Designing a minibinder against DivK

Target sequence: MCGRILLADHDDDALTCLANLLEGMGYETASTRSRDELLQAARDFQPNVVIVDHAMPGMDRHGVTAVLRARNPGHTMLLIALTGWGRSSDGDALIAAGYDVHLVKPVGVDQLRFILSMIDA

Starting binder sequence: MSLKEKKKELRKLLDEAEKAYEEYRKNPKDTGIKKEYERLAMETAKLIMEVIREDKKFSKLLKDRREVLRVSFGGKKGLGKVKEWLDILN

The predicted pose of the binder on its target:
């Protein structure tokens, strides 16, 4: 049974690239481009993994991870935050904000495959 | 490799991963430093999985693989938490 991965990014090229990569690994994906779309799609798609570009508008607000979990009780999701290449990144702050994993673009194929393999079982 | 040896190696790996994370934070545009931190985070997760298979005390603290990923890829706080548990649960 392949997993379902929900993507959230306002950059269409980034969404397409990541979706193609994940689908090539055998995952089903859905792409969203706003905070509201993300929250709705999480209910409809019921993903195992959510990958959010943290630069997307509304993602810097406290509570997005809490809302995702509260609206989907009993459904476990791995929440991954992506930040841009070259930015000072604070993984501690993103973990405190409720994300499980922090990745910096560009995302390494081996790293992504490893992380996803940990949750497929 | 014995459980005691695996814990010693895990402590060494955690120290290395923390140093790599600090270098990454100081040099966020350096792709080599980024790759080294990512490699160490993956190795940390792998070794934690080996330890929790053999150590019931550790297994109770890391209830599922999401928790393993959280501490392995969670920056300084995540890595520090595992080091703290190694010191306490020796």
């Amino acid at each position: 049974m392949c997993g379902r991965i929900l993507l959230a990014d306002h950059d269409d090229d980034a969404l397409t690239c990541l979706a193609n990569l994940l689908e090539g690994m055998g995952y089903e994906t859905a792409s969203t481009r706003s905070r509201d779309e993300l929250l709705q799609a999480a209910r409809d798609f019921q993903p195992n993994v959510v990958i959010v570009d943290h630069a997307m508008p509304g993602m810097d607000r406290h509570g997005v991870t809490a809302v995702l979990r509260a609206r989907n009780p009993g459904h476990t999701m791995l929440l991954i935050a992506l930040t841009g290449w070259g930015r000072s990144s604070d993984g501690d702050a993103l973990i405190a904000a409720g994300y499980d994993v922090h990745l910096v673009k560009p995302v390494g194929v081996d790293q992504l495959r490893f992380i996803l393999s940990m949750i497929d079982a | 490799m014995s459980l005691k040896e695996k814990k010693k190696e895990l402590r060494k790996l955690l120290d290395e991963a923390e140093k790599a994370y600090e270098e990454y934070r100081k040099n966020p545009k350096d792709t080599g430093i980024k790759k080294e931190y990512e490699r160490l985070a993956m190795e940390t997760a792998k070794l934690i999985m080996e330890v929790i298979r053999e150590d019931k005390k550790f297994s109770k603290l890391l209830k599922d693989r999401r928790e393993v990923l959280r501490v392995s890829f969670g920056g300084k706080k995540g890595l520090g938490k595992v080091k703290e548990w190694l010191d306490i649960l020796n």

The target was the response regulator DivK from Paraburkholderia, and the binder was a helical protein of 90 residues. All structures and outcomes here are computed predictions, plausible but unverified by experiment.

The site had a hydrophobic core, formed by the target's L78, V101, F114, I115, M118 and I119. The binder covered it with M42, A45, K46 and M49 from helix 2, V68 and L69 from helix 4, and F73 from the following loop. Around the edge, binder K34 hydrogen-bonded to the backbone of target V104 and P106, binder R70 made a salt bridge with target D100, and the binder's helix 1 and adjoining loop met the target stretch from W85 to G91. Each variant was made from the working design, the best so far, which was initially the starting sequence.

Compared with the starting design, K29W/R70Y/K76S was predicted to bind worse. The model could not place it with confidence, so only the old contacts offer clues. K29 had rested on target G86, K76 had made a backbone hydrogen bond to target D92, and R70 had paired with target D100. Tyrosine cannot supply that positive charge, though any of the three mutations could have been responsible.

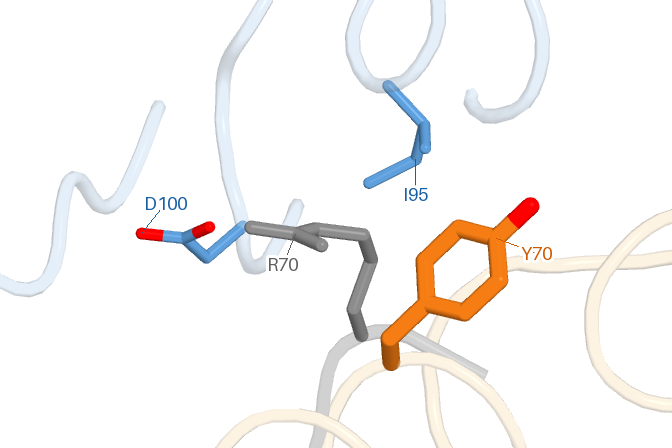
R70Y beside target I95 and D100, with the old side chain in gray, the new one in orange and the target's residues in blue. These views use one predicted model apiece and draw its polar contacts as dashes; the discussion ignores those that don't recur across predictions.

Under S59A/R65W, predicted affinity went up. In helix 4, R65 had lain against target M118 and A121, whereas the tryptophan reached L78, M118 and I119, a nonpolar patch suited to an indole ring. Position 59, in helix 3, stayed clear of the target. Elsewhere, binder Y24 and R25 gained hydrogen bonds to target R87 and S88, while binder T31 left target W85. Both mutations were carried forward, their shares of the gain unresolved.

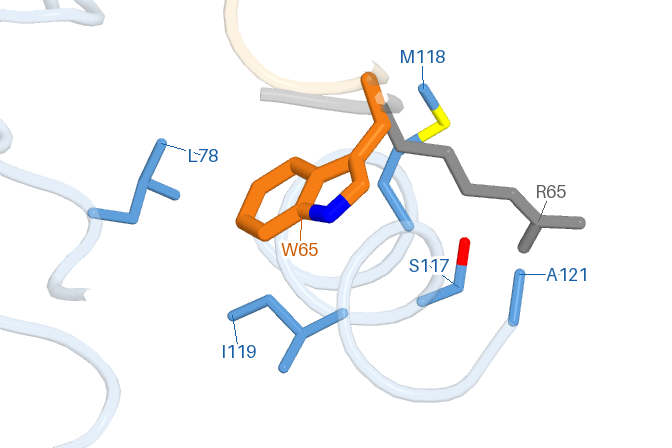
R65W with target L78, M118, I119 and A121.

Set against the working design, K46R was a far weaker predicted binder. The lysine in helix 2 had packed on target F114, and no reliable pose emerged with arginine. Since the charge was unchanged, the broader guanidinium group may have fitted poorly beside the ring.

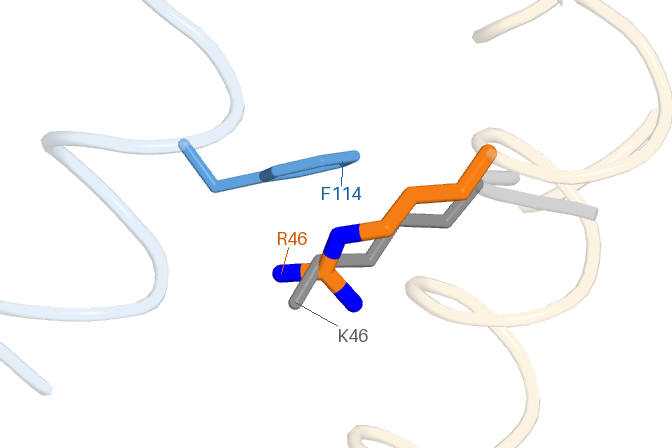
K46R and target F114.

M49N was computed to be highly unfavorable for binding, and its placement was uncertain. The methionine, further along helix 2, had packed against target M118. Asparagine is shorter, polar and a poor helix former, so it probably could not preserve that hydrophobic contact.

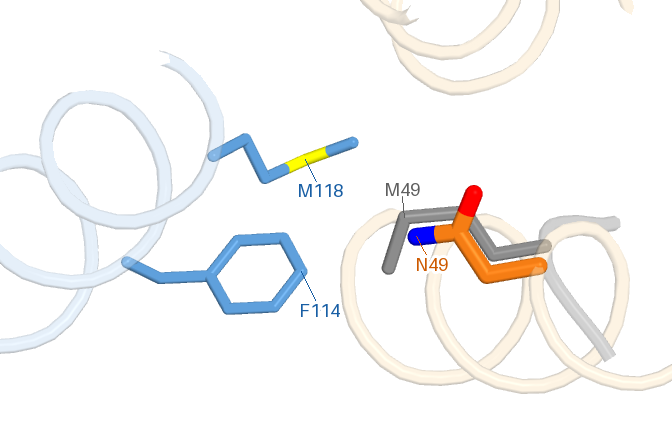
M49N near target F114 and M118.

Our model estimated that A41Q boosted binding. The alanine in helix 2 had made no lasting contact, but glutamine was long enough to hydrogen-bond to target Q111, amide to amide. This apparently outweighed the loss of the bond from binder Y21 to the backbone of target G91. Q41 joined the working design.

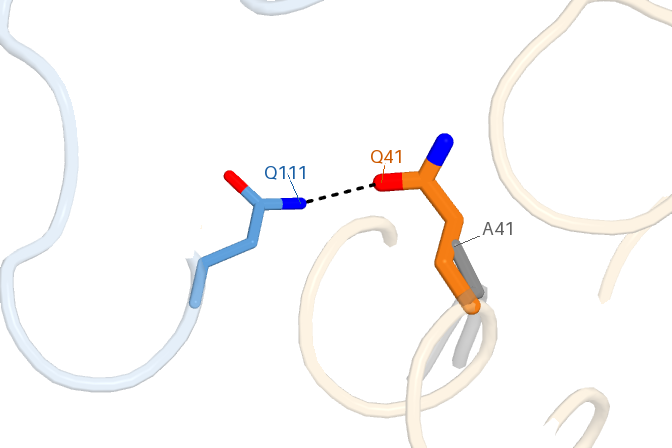
A41Q and target Q111.

Versus that design, K34R/K77T was predicted to bind worse. Arginine kept the lysine's bonds to the backbone of target V104 and P106 and added K105, but no longer packed on W85. In helix 5, threonine retained the backbone bond to target D92 and traded packing for a further hydrogen bond. The extra bonds evidently did not compensate, perhaps for lost packing or for the charge removed beside D92.

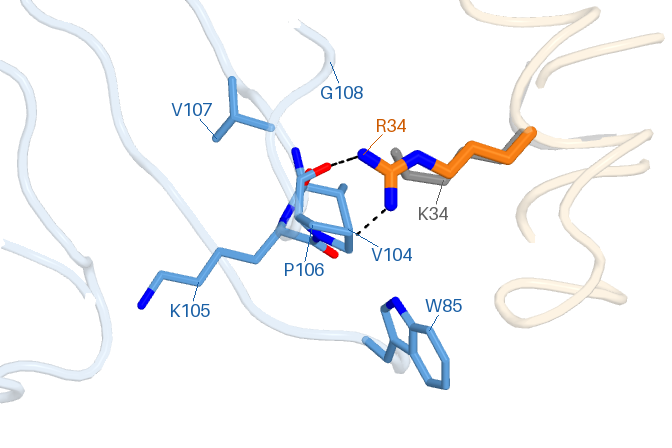
K34R with target W85, V104, K105 and P106.

With W65F/G74Y, computed affinity fell sharply. The smaller ring at 65 held target I119 but lost L78. G74, in the loop after helix 4, had only grazed target G91, D92 and I95; tyrosine packed on them and hydrogen-bonded to D92. Meanwhile binder Y24 left target V104, and binder R25 lost its bonds to target S89 and D90. The added bulk may have displaced helix 1, despite new contacts from binder M42 and K77.

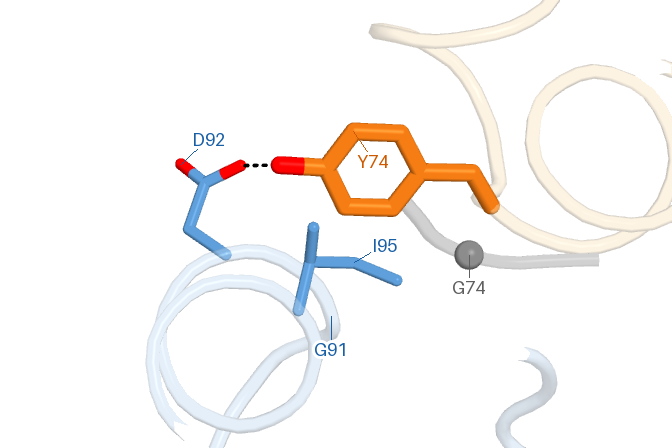
G74Y beside target G91, D92 and I95.

The Y24F/W65R variant was predicted to be a stronger binder than the working design. Phenylalanine in helix 1 packed on target V104 just as tyrosine had, so the hydroxyl seemed dispensable. The restored arginine exchanged packing on target L78 and I119 for contact with A121 and a hydrogen bond to the M118 backbone. Binder L69 picked up target I119, and binder K29 left target G86. Both mutations were kept. Tryptophan and arginine had now each appeared at 65 in an improved variant, always with another change, so neither could be declared superior.

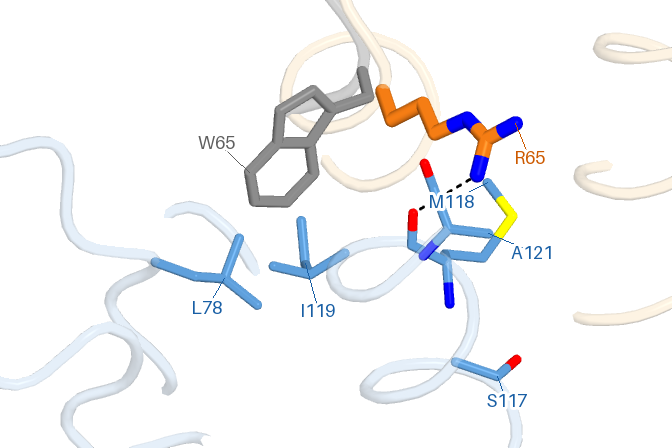
W65R with target L78, M118, I119 and A121.

F24W/E38R/R65M came out as unfavorable for predicted binding. Tryptophan still rested on target V104, and arginine at 38, in helix 2, added a hydrogen bond to the existing contact with target Q111. Methionine packed on target M118 and I119 but could not replace the arginine's bond to the backbone. Binder K34 also lost its bond to target P106. Those losses may have outweighed new packing by binder M42 and A45.

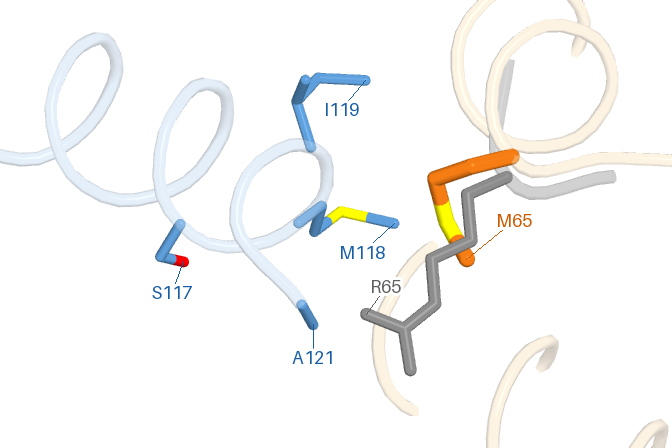
R65M near target M118, I119 and A121.

The model estimated that Y21H/F24W/M42N greatly diminished binding, and it found no dependable pose. In the working design, Y21 had only brushed target D90 and G91, F24 had lain on target V104, and M42 had covered target F114. Putting asparagine against that aromatic ring is a plausible cause, although the two helix 1 mutations may have contributed.

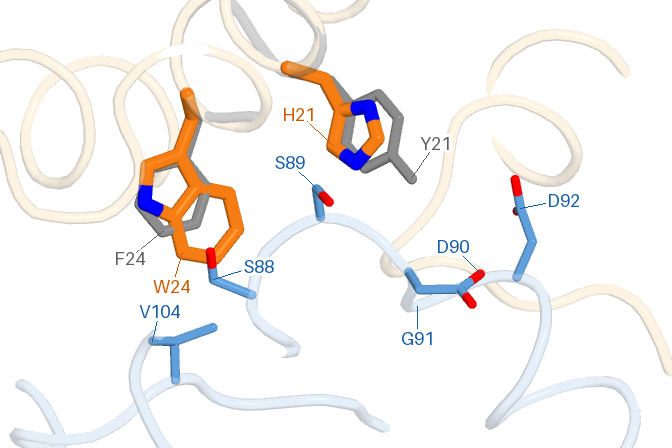
F24W and Y21H, with the variant laid onto the earlier design's pose, near target S88 to D92 and V104.

Relative to the working design, K29V/L69A/F73W was predicted to bind far worse. Valine touched target W85 as the lysine had. L69 had sat among target L78, V101, I115, M118 and I119, and alanine scarcely reached that surface. Tryptophan at 73 kept the phenylalanine's contacts and added target L103 and M118, but the backbone bonds from binder G74 and K76 to target D92 disappeared. Most likely the larger ring could not make up for the cavity at 69, or itself shifted the loop.

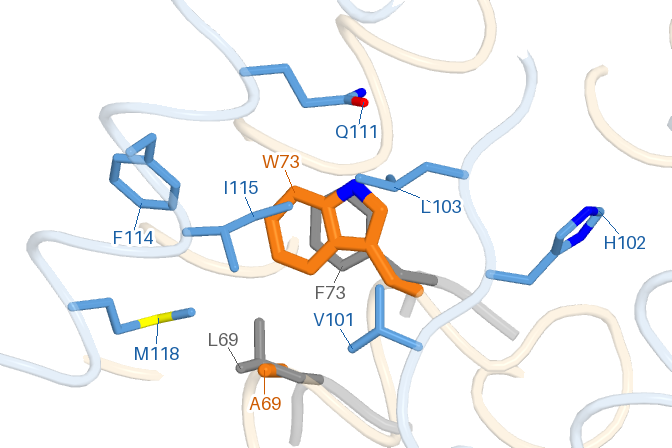
F73W and L69A among target V101, L103, F114, I115 and M118.

Under K12R, predicted affinity held about steady. Neither side chain at this helix 1 position engaged the target, and the charge was conserved. The working design kept its lysine.

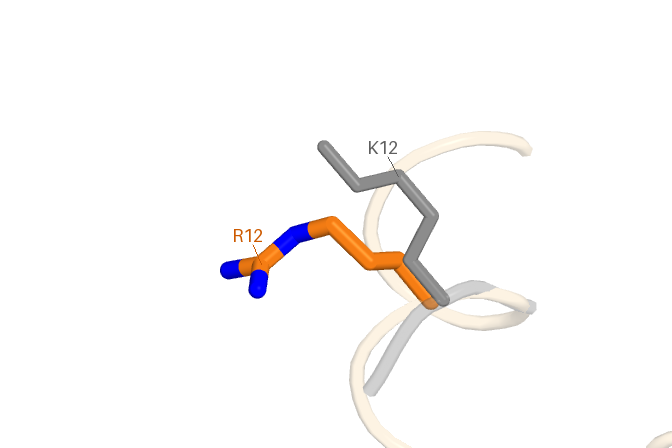
K12R, with no target residue close enough to be drawn.

The K12R/T31S variant was roughly equivalent to the working design in predicted binding. Position 12 again lay away from the target, and at 31, in helix 2, neither threonine nor serine made a persistent contact. Neither mutation was adopted.

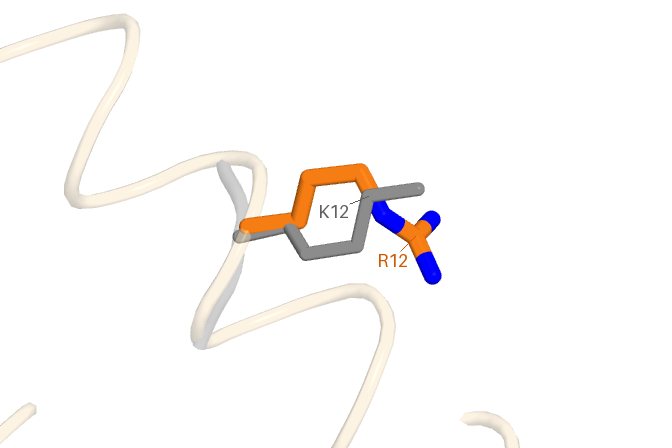
K12R in the K12R/T31S variant, with no target residue near enough to show.

For K34D/R65N, the prediction was strongly unfavorable. Aspartate touched target W85 but lost the lysine's hold on the V104 and P106 backbone, as one would expect if those bonds need a long donor reaching to carbonyl oxygens. Asparagine at 65 fell out of contact with target M118 and A121. Two separate edges of the interface were thus released together.

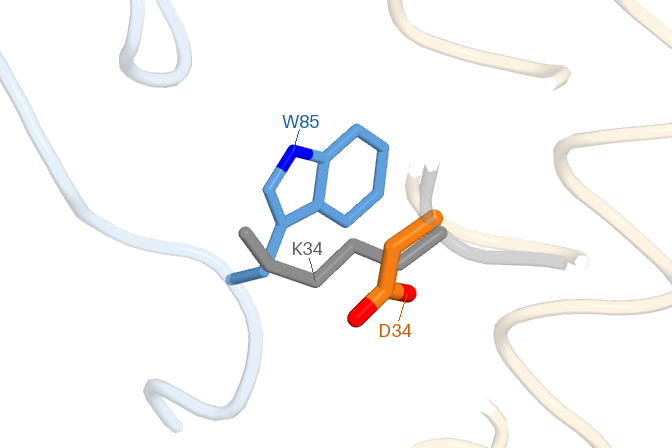
K34D beside target W85, with the old binder laid onto the new pose.

Our model estimated that K34T/V68P/F73Y weakened binding severely, leaving the pose unresolved. Each mutation offered a possible reason. Threonine is too short to copy the bonds from K34 to the target backbone. Proline, replacing a valine that packed on target M118, would tend to break helix 4. Tyrosine brought a hydroxyl to where F73 had nestled among target V101, Q111, F114 and I115.

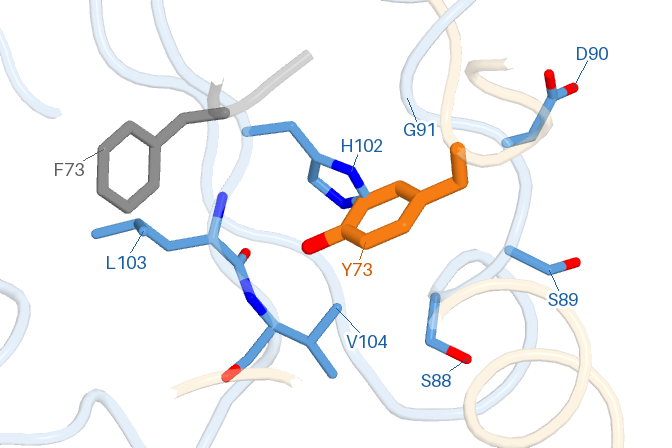
F73Y, with the variant laid onto the earlier design's pose, shown with target S88 to G91 and H102 to V104.

Against the working design, E38F/V68T was expected to bind worse. Phenylalanine extended the contact at 38 from target Q111 to D110, but binder Q41 lost its hydrogen bond to target Q111 and binder F73 lost its packing there. The ring may have crowded that glutamine. Threonine still touched target M118, though with a more polar surface than valine.

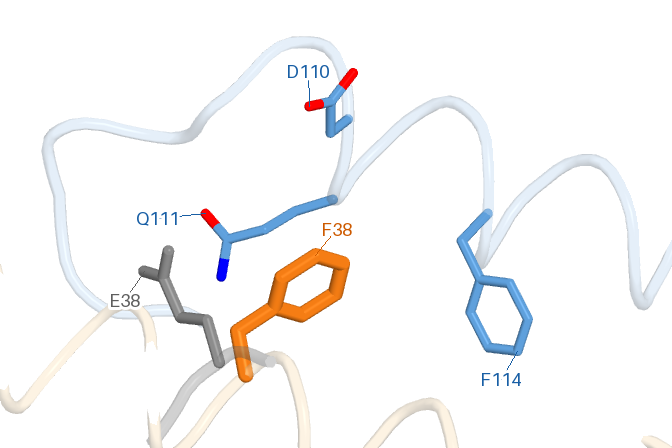
E38F with target D110, Q111 and F114.

With F58L/S72T/G80Q, predicted affinity rose. These positions, in helices 3, 4 and 5, had no sustained contact with the target before or after. Binder R25 gained a hydrogen bond to target S88, and binder R65 left target A121, which hardly explains the result. Replacing a helical glycine might have steadied the fold, but that is conjecture. All three were carried forward.

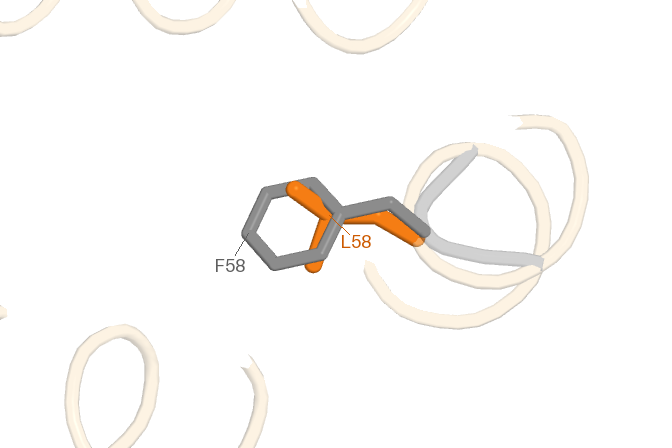
F58L, with no target residue within drawing distance.

The E38Q/R70S variant was a weaker predicted binder than this working design. Glutamine added a hydrogen bond to target Q111. Serine bonded to the backbone of target D100 but gave up the arginine's salt bridge and its packing on I95. Binder R25 and L69 also lost contacts with target S88 and V101, respectively. The salt bridge was probably worth more than the relief from having R70 near the target's positively charged R69.

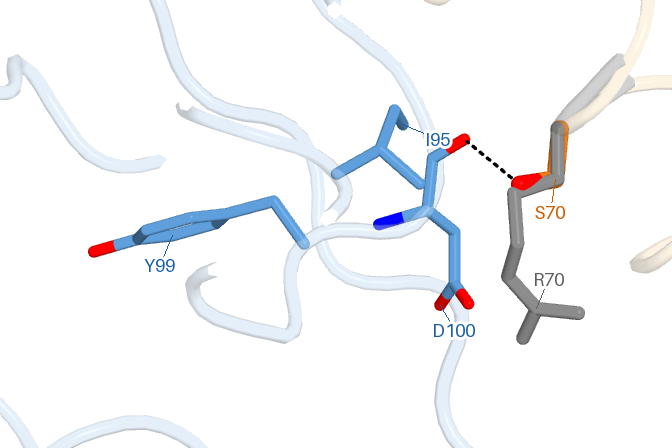
R70S near target I95, Y99 and D100.

Y21W/G74I/K76N was judged unfavorable for binding by the model. Tryptophan lost the hydrogen bond that Y21 had regained to the backbone of target G91, and only skimmed S89. Isoleucine at 74 packed broadly on target G91, I95 and D100 to H102, yet positions 76 and 77 both lost their backbone bonds to target D92, and binder R25 let go of target S88. As with G74Y, filling this space coincided with losses nearby, suggesting that the loop needed a small residue.

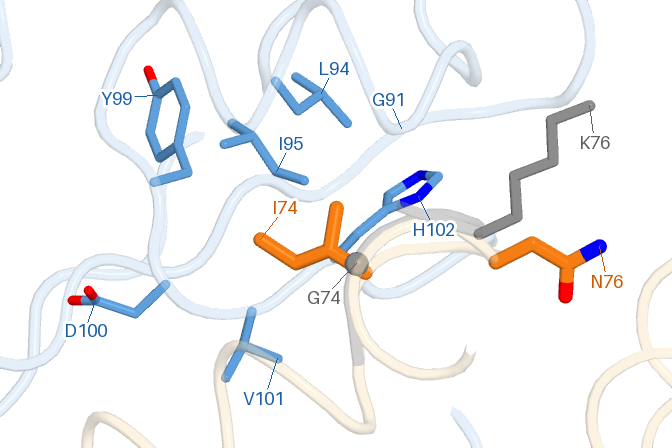
G74I and K76N with target G91, I95 and D100 to H102.

The best design overall therefore carried Y24F/A41Q/F58L/S59A/S72T/G80Q. It was predicted to bind far better than the start, with a confidently modelled interface.

Final binder sequence: MSLKEKKKELRKLLDEAEKAYEEFRKNPKDTGIKKEYERLQMETAKLIMEVIREDKKLAKLLKDRREVLRVTFGGKKGLQKVKEWLDILN

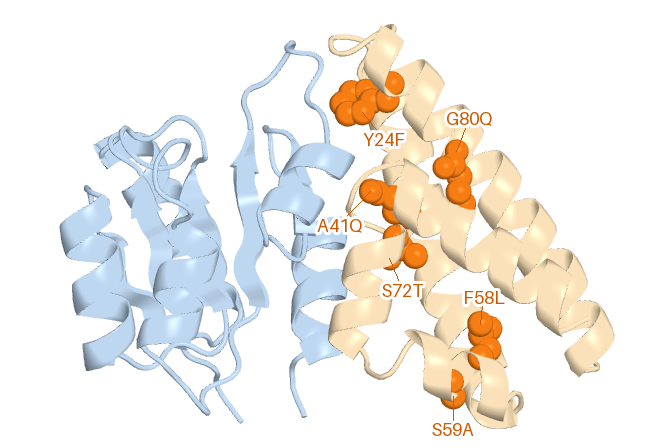
The whole final complex, with the target in pale blue, the binder in pale orange and the side chains that differ from the start as orange spheres.

The predictions favor a binder that keeps DivK's hydrophobic patch covered, with leucine at 69 and phenylalanine at 73 in the center, methionines at 42 and 49 on target F114 and M118, and valine at 68. Beside target F114, they prefer lysine to arginine at 46. Around the rim they favor glutamine at 41 for target Q111, lysine at 34 for the target backbone at V104 and P106, phenylalanine at 24 on target V104, and arginine at 70 for target D100. Arginine or tryptophan served at 65, and glycine at 74 accompanied intact bonds from 76 and 77 to target D92. The preferences at 41, 46 and 49 rest on single mutations, while the others are inferred from combinations.

The changes to avoid, on these predictions, are small or polar residues over the hydrophobic patch, proline in helix 4, short side chains at 34 or 70, and bulk at 74. Added contacts often came with losses elsewhere, so a mutation is best judged across the whole interface.